Researcher: The starting design is an antibody Fv against an antibiotic biosynthesis monooxygenase from Gammaproteobacteria.

Target sequence: MMISVFAVMIAKAGKKQQVLEIARANLNTVRAEQGCHEYRLVEDASDAGAFQKKLGEESFAFIEQWESMVALEAHLTTPHMQAYAKNTKDLLEDSAIYVMQSAD

Starting heavy (HC) and light (LC) variable domains: VH: EVQLVQSGAEVKKPGSSVKVSCKASGGTSSFYATSWVRQAPGQGLEWMGGYRPFSRLANYAQKFQGRVTITADESTSTAYMELSSLRSEDTAVYYCARYQPFFFPLPNLSDEDLQYWGQGTLVTVSS VL: DIQMTQSPSSLSASVGDRVTITCRASQSIDFMLNWYQQKPGKAPKLLIYDADTLKSGVPSRFSGSGSGTDFTLTISSLQPEDFATYYCQQFSDKTSTFGQGTKLEIK

Predicted starting complex, target first:
Amino acid sequence: MMISVFAVMIAKAGKKQQVLEIARANLNTVRAEQGCHEYRLVEDASDAGAFQKKLGEESFAFIEQWESMVALEAHLTTPHMQAYAKNTKDLLEDSAIYVMQSAD
Amino acid sequence: EVQLVQSGAEVKKPGSSVKVSCKASGGTSSFYATSWVRQAPGQGLEWMGGYRPFSRLANYAQKFQGRVTITADESTSTAYMELSSLRSEDTAVYYCARYQPFFFPLPNLSDEDLQYWGQGTLVTVSS
Amino acid sequence: DIQMTQSPSSLSASVGDRVTITCRASQSIDFMLNWYQQKPGKAPKLLIYDADTLKSGVPSRFSGSGSGTDFTLTISSLQPEDFATYYCQQFSDKTSTFGQGTKLEIK
């Protein structure tokens, strides 16, 4: 079944835009992968009101939809994703990765 | 704390087969990939093949293609390696190793769980 | 399969020495190389992954460098516990290959 991923990236102070540049350069390659249904970069919306819980000033996230766990596995083992991880490791402070399935 | 426990030592005759098991204890995660690596007495490490969990694809070193089969039982968290048509030069210690094939991203993630190795299984092939 | 050639096959050194071990791949493997230490009767121990990343808990005297086809493991000041056999391993495709190993002995 469809797999949803929400992946929060927490950059080191002053490094968010550098990580985003690397992530943006990877978007079209990921979107062309077999089984990729959605792959988007998001960050905190401005002025969303008092109920907004913020990701943080140095944070952004990926919103992803994959056709199956097999597709997600293939994605995470591609050379371009391994290169992304290596090129960003010294720019990131932390991350939180949520892998989810339908609860309908 | 994950530990990999392999099946016990075996003595085999040439031409037979051996099947070695590798069970993860203290964890049941099915996302770990598995490699099988052997080491003949006094020799170096030799990668035999690997298994990816969700795609269930096994890949083998060319030297072992056609003689080795790598499988897994997710319900018991156990990986298997079967080597057929045994010869005396197959005498070795056989290791399983499990590793996380998914790193995303790596900063501040603990790399203490990056790999686990089994204790090794001695297979002796003698005529 | 990608061939990995380690140099030297064996090496004698004294405590406090700087030691360099190299691996060469038969084709580009980018950064997809690990270094291992193995002591007799034990499973290999991961020291360095992705060519240059020191695994947590490994002493800082160990370092890795290189990309493409040429890779180096350096021990900046040998300690008594460093006498062991060292292996590189490539993992750039769906198969993997170890180098033949480098035995590091006390002089």

How does it sit?

Modeller: Every structure and binding outcome here is a computed prediction, not a measurement. Numbering runs sequentially along each chain. HC Pro53, Phe54 and Ser55 in CDR-H2 meet the target helix carrying Met69, Val70 and Glu73. In CDR-H3, HC Phe102, Phe104, Pro105 and Pro107 cover a largely nonpolar surface that includes target Met9, Leu76, Leu92 and Ile97. LC Phe31 and Met32 lie along the target stretch from Pro79 to Lys86, while CDR-L2 makes polar contacts with target Lys86 and Lys89.

Researcher: What does HC p.Pro101His do in CDR-H3?

Modeller: Predicted binding is unchanged. The proline only grazes target Leu76 and Thr77. Histidine packs against Thr77, but HC Phe102 lets go of that same residue, so the effects may cancel. The starting design remains the parent sequence.

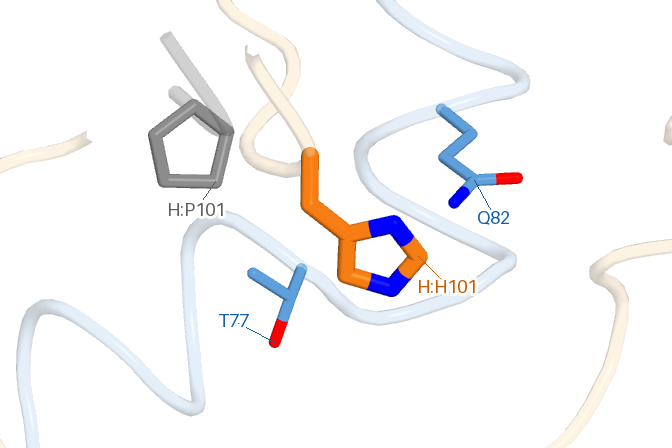
HC p.Pro101His with target Thr77 and Gln82; close-ups show the old side chain in gray, the new one in orange and target residues in blue. The close-ups each come from a single predicted structure, whose polar contacts are dashed; some don't hold up in repeat predictions, and the text doesn't count them.

Researcher: And HC p.Phe54Tyr, in CDR-H2?

Modeller: It is expected neither to help nor to hurt. Phenylalanine rests on target Met69 and Glu73, with a backbone hydrogen bond to Glu73. Tyrosine keeps the packing and reaches target Val70, but lacks that bond. The added hydroxyl seems tolerated without offering an advantage, and it is not kept.

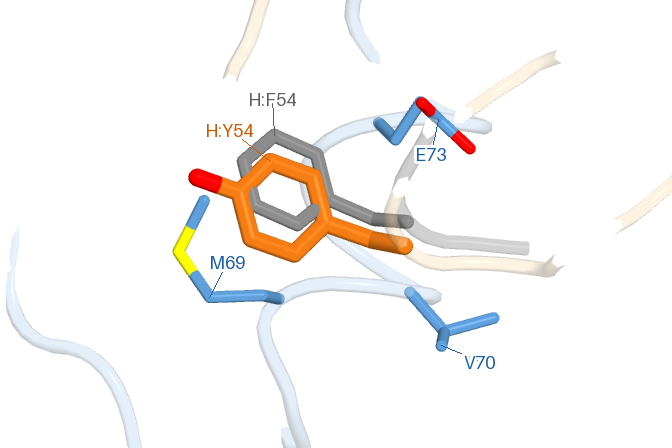
HC p.Phe54Tyr near target Met69, Val70 and Glu73.

Researcher: What about its neighbour, with HC p.Ser55Leu?

Modeller: This variant is a poorer predicted binder. Serine touches target Val70 and hydrogen-bonds to Glu73 through both backbone and side chain. With leucine, the complex has no reliable pose, so its contacts cannot be read. Losing the hydroxyl or adding bulk could be responsible.

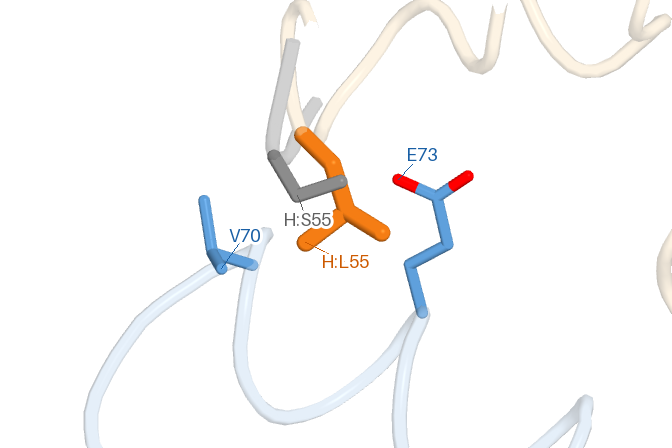
HC p.Ser55Leu with target Val70 and Glu73.

Researcher: How does HC p.Ser110Asp fare, late in CDR-H3?

Modeller: Predicted affinity stays about level. Neither serine nor aspartate makes lasting contact with the target, so the new charge apparently has nothing to pair with. The parent sequence stands.

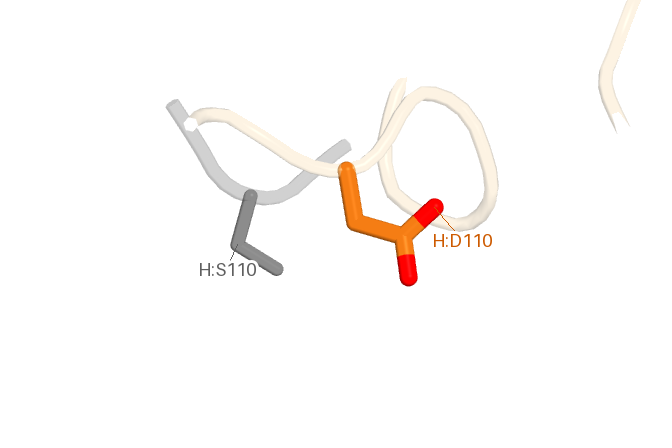
HC p.Ser110Asp, with no target residue close enough to be drawn.

Researcher: What happens with HC p.Phe54Ile?

Modeller: Predicted binding is much the same. Isoleucine still packs on target Met69, though it gives up phenylalanine's contacts with Glu73. HC Arg52 meets target Thr77 as HC Phe102 leaves it. This suggests that a hydrophobic side chain can serve here without being aromatic, but phenylalanine stays.

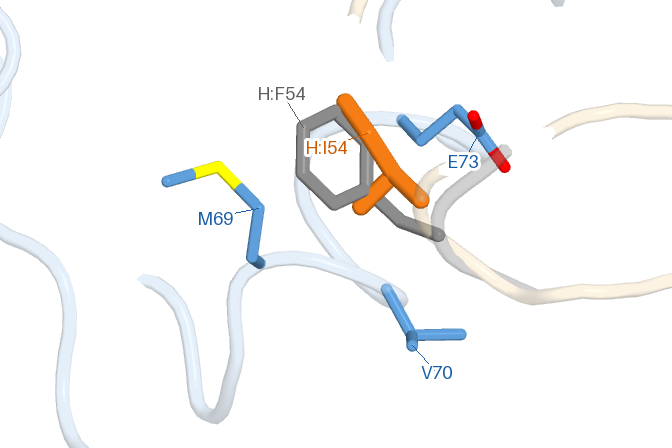
HC p.Phe54Ile beside target Met69, Val70 and Glu73.

Researcher: In CDR-L2, what is the effect of LC p.Asp52Thr?

Modeller: It is expected to reduce affinity. Aspartate forms a salt bridge with target Lys86, whereas neutral threonine hardly reaches that lysine. The lost charge pairing is the likely cause, and aspartate is retained.

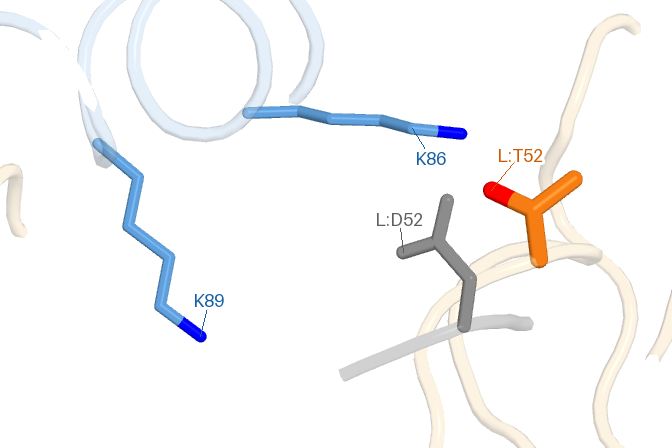
LC p.Asp52Thr with target Lys86 and Lys89.

Researcher: And HC p.Phe54Glu?

Modeller: That is expected to be a weaker binder. Phenylalanine's hold on target Met69 and Glu73 gives way to a complex that cannot be placed with confidence. A carboxylate would plausibly be a poor partner for the nonpolar methionine and be repelled by the target's glutamate.

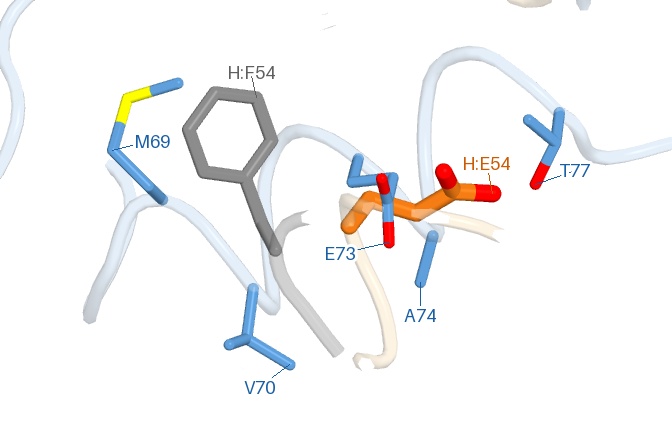
HC p.Phe54Glu, laid onto the earlier design's pose, with target Met69, Val70, Glu73, Ala74 and Thr77.

Researcher: What comes of HC p.Phe102Thr in CDR-H3?

Modeller: Predicted binding is essentially unchanged. The ring lies against target Glu73, Leu76 and Thr77, while threonine merely brushes Gln82 and Ala85, which suggests a shifted placement. The contacts do not explain why giving up that packing costs so little. The replacement is not carried forward.

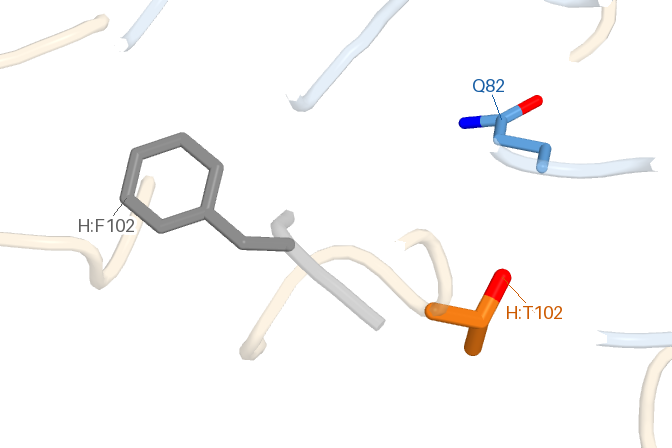
HC p.Phe102Thr near target Gln82, with the old binder laid onto the new pose.

Researcher: How about HC p.Ser55Gly?

Modeller: Predicted binding is reduced. As with leucine, no dependable pose emerges. Since a larger and a smaller residue both fare badly, crowding cannot be the whole story. Both lack serine's hydroxyl, so I infer that its hydrogen bond to target Glu73 helps seat CDR-H2.

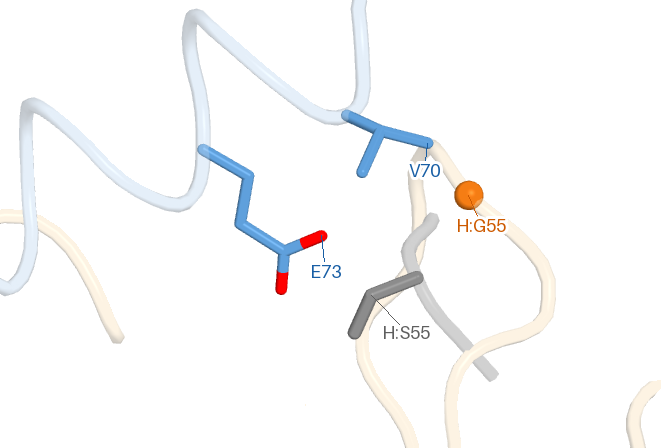
HC p.Ser55Gly beside target Val70 and Glu73.

Researcher: What does HC p.Leu109Ile do in CDR-H3?

Modeller: It makes no clear difference to predicted affinity. Leucine has no persistent target contact, and isoleucine only skims target Ser95. Rearranging a hydrophobic side chain at the edge of the interface seems to matter little, so the starting design is still the parent sequence.

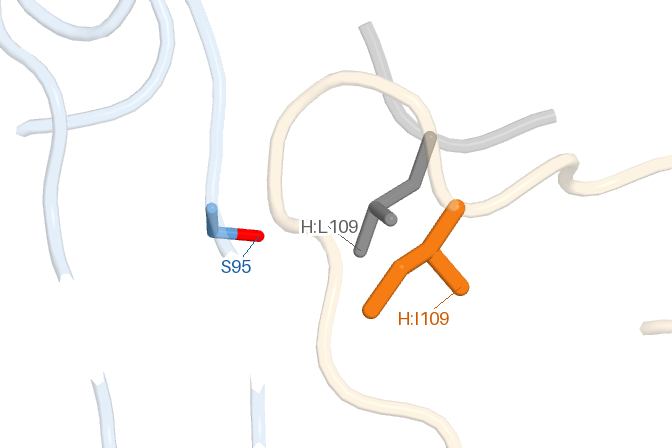
HC p.Leu109Ile near target Ser95.

Researcher: And LC p.Thr53Asp, in CDR-L2?

Modeller: Predicted binding is improved. Threonine hydrogen-bonds to target Lys89. Aspartate packs against that lysine and forms a salt bridge with target Lys86, the partner of LC Asp52. More negative charge probably suits this positive patch, in line with the penalty for neutralising LC Asp52. This variant becomes the parent sequence.

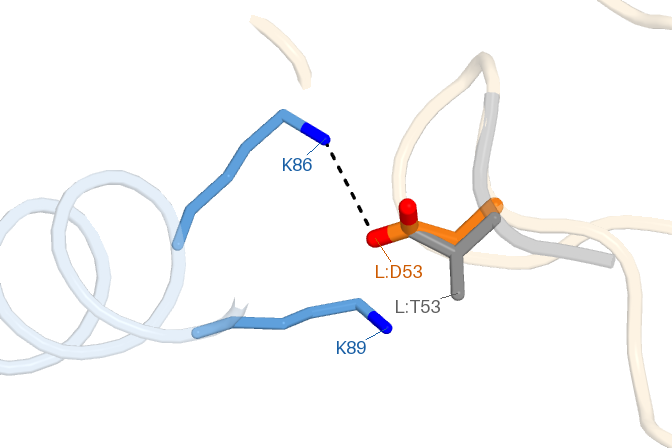
LC p.Thr53Asp with target Lys86 and Lys89.

Researcher: On that background, what about LC p.Asp30Tyr in CDR-L1?

Modeller: It is expected to enhance affinity greatly. Aspartate has no stable partner on the target, but tyrosine packs on target Pro79, and aromatic rings often stack well against proline. The heavy chain adjusts too. HC Phe103 gains a backbone-to-backbone hydrogen bond with target Leu76 and packing on Thr77, while some other contacts drop away, including HC Pro101 with Thr77. The benefit may come from both the new ring and a better seated CDR-H3. The parent sequence now carries LC Tyr30 and Asp53.

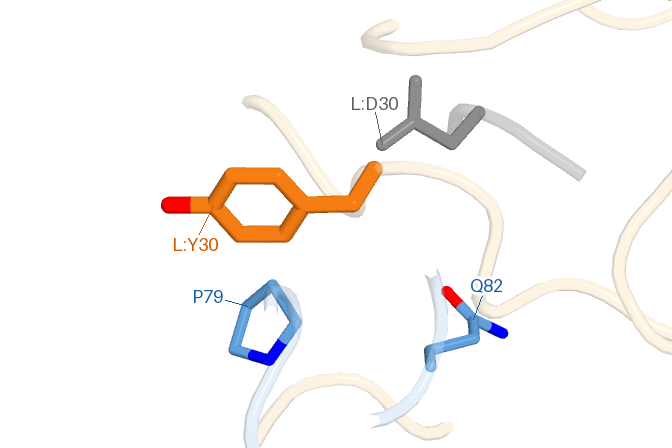
LC p.Asp30Tyr with target Pro79 and Gln82.

Researcher: What happens next door with LC p.Phe31Lys?

Modeller: The result is a better predicted binder. Both residues make a backbone hydrogen bond to target Gln82 and pack on Lys86, so the local contacts do not explain the gain. Farther away, HC Phe103 settles on target Leu76, HC Pro105 meets Met9, and HC Phe104 trades Leu76 and Met81 for Ser95. That repacking may contribute. LC Lys31 joins the parent sequence.

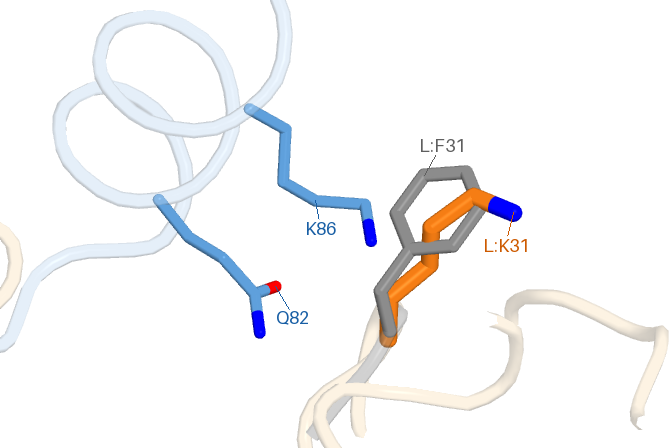
LC p.Phe31Lys beside target Gln82 and Lys86.

Researcher: How does HC p.Pro101Lys compare with that parent?

Modeller: Predicted binding is sharply reduced. Lysine packs on target Thr77, which proline scarcely touches, but HC Phe54 loses target Leu72, HC Phe104 loses Ser95 and HC Pro105 loses Ala85. Histidine was tolerated in the earlier parent, so proline is not always required. The long, charged side chain may disturb the loop as it now sits. Proline stays.

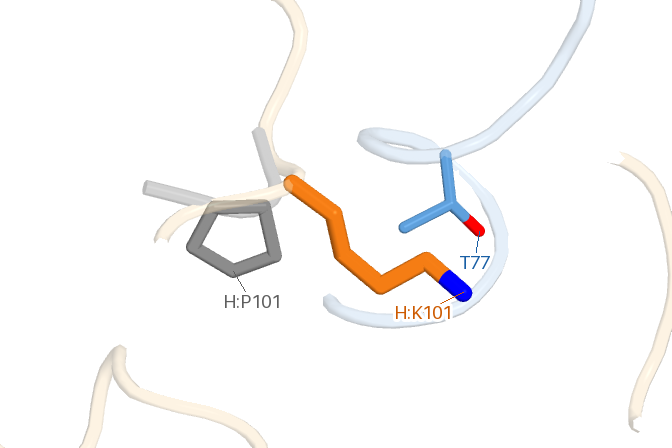
HC p.Pro101Lys with target Thr77.

Researcher: And HC p.Phe54Lys?

Modeller: It is expected to hurt considerably. In this parent, phenylalanine packs on target Met69, Leu72 and Glu73. Lysine keeps Met69, Glu73 and the backbone hydrogen bond, but loses Leu72 and forms no salt bridge with the glutamate. HC Arg52 also leaves Glu73. With tyrosine and isoleucine tolerated and both charges penalised, the position appears to need nonpolar bulk.

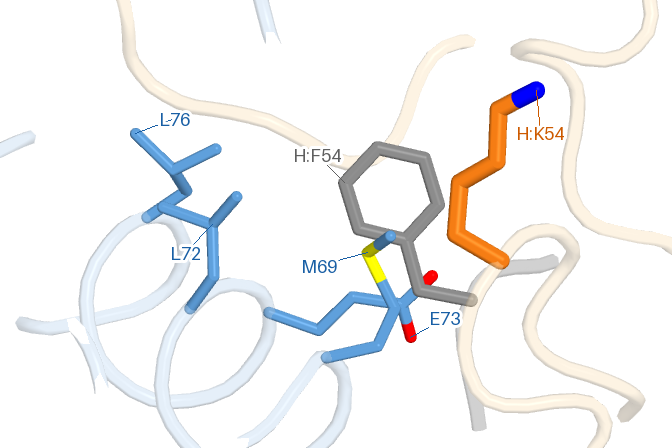
HC p.Phe54Lys among target Met69, Leu72, Glu73 and Leu76.

Researcher: What is the effect of HC p.Pro105Val in CDR-H3?

Modeller: The variant is expected to be a much weaker binder. Proline nestles among target Met9, Tyr84, Ala85 and Leu92. Valine keeps the backbone hydrogen bond to target Ser95 but exchanges that packing for Ile97. HC Phe103 also loses its hold on target Leu76 and Thr77. Proline's ring probably both fits the hollow and shapes the loop, which hydrophobicity alone cannot do, and it is retained.

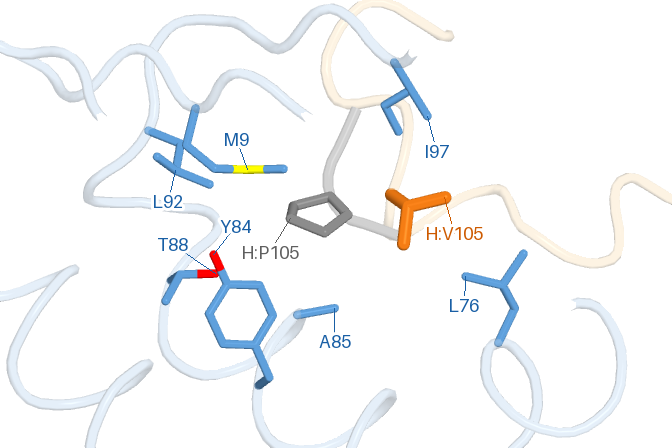
HC p.Pro105Val with target Met9, Leu76, Tyr84, Ala85, Thr88, Leu92 and Ile97.

Researcher: What about HC p.Phe103Ile, in the same loop?

Modeller: This is a far poorer predicted binder. Phenylalanine spans target Leu76, Thr77, Met81 and Gln82. Isoleucine preserves the backbone bond to Leu76, but packs only on Gln82, and HC Ser55 and Phe102 each lose a contact with target Glu73. The shorter, branched side chain seems unable to fill the ring's space.

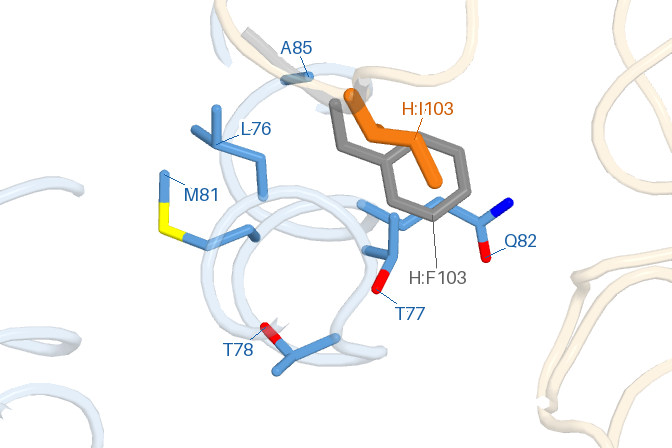
HC p.Phe103Ile with target Leu76, Thr77, Thr78, Met81, Gln82 and Ala85.

Researcher: And HC p.Phe103Asp?

Modeller: Predicted affinity again falls steeply. Aspartate packs only on target Gln82 and also loses the backbone bond to Leu76, while HC Phe104 comes away from target Ala7 and Met9. A charge is probably unwelcome beside leucine and methionine, but the isoleucine result points to the missing ring as the shared problem. The parent sequence is kept.

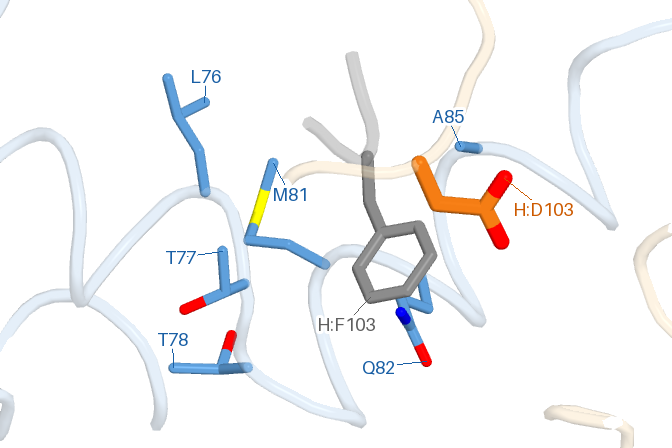
HC p.Phe103Asp with target Leu76, Thr77, Thr78, Met81, Gln82 and Ala85.

Researcher: Which design is best overall?

Modeller: The one combining LC p.Asp30Tyr, p.Phe31Lys and p.Thr53Asp with the original heavy chain. It is a far better predicted binder than the start, and its interface is modelled with confidence.

Final sequences: VH: EVQLVQSGAEVKKPGSSVKVSCKASGGTSSFYATSWVRQAPGQGLEWMGGYRPFSRLANYAQKFQGRVTITADESTSTAYMELSSLRSEDTAVYYCARYQPFFFPLPNLSDEDLQYWGQGTLVTVSS VL: DIQMTQSPSSLSASVGDRVTITCRASQSIYKMLNWYQQKPGKAPKLLIYDADDLKSGVPSRFSGSGSGTDFTLTISSLQPEDFATYYCQQFSDKTSTFGQGTKLEIK

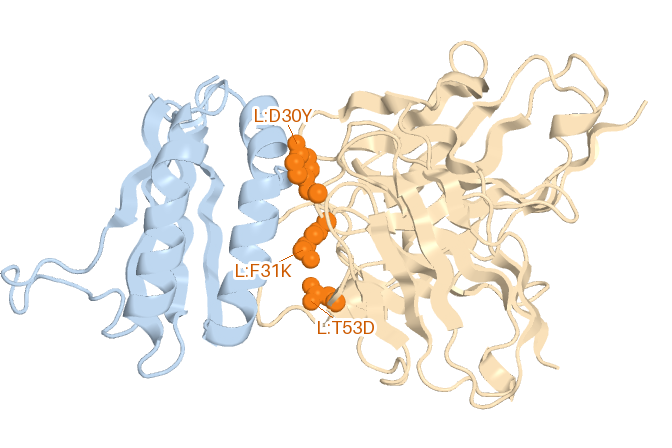
The whole final complex, with the target in pale blue, the binder in pale orange and side chains that differ from the start as orange spheres.

Researcher: So what does this target want from a binder?

Modeller: The predictions favor a closely fitted nonpolar CDR-H3. That means an aromatic ring at HC 103 against target Leu76 and Met81, and proline at HC 105 among Met9, Tyr84, Ala85 and Leu92. HC Phe104 between them covers the target's strands, though no variant tests it. In CDR-H2, they favor an uncharged, hydrophobic residue at HC 54 against target Met69, and serine at HC 55 to bond with Glu73.

On the light chain, they favor aspartates at LC 52 and 53, which in the final model pair with target Lys86 and, for LC Asp53, Lys89 too. Tyrosine at LC 30 suits target Pro79, and lysine is preferred to phenylalanine at LC 31 for less clear reasons.

They argue against charge at HC 54, lysine at HC 101, neutralising LC Asp52, and giving up the hydroxyl of HC Ser55 or the rings of HC Phe103 and Pro105. The replacements tried at HC 102, 109 and 110 make little predicted difference in the starting design.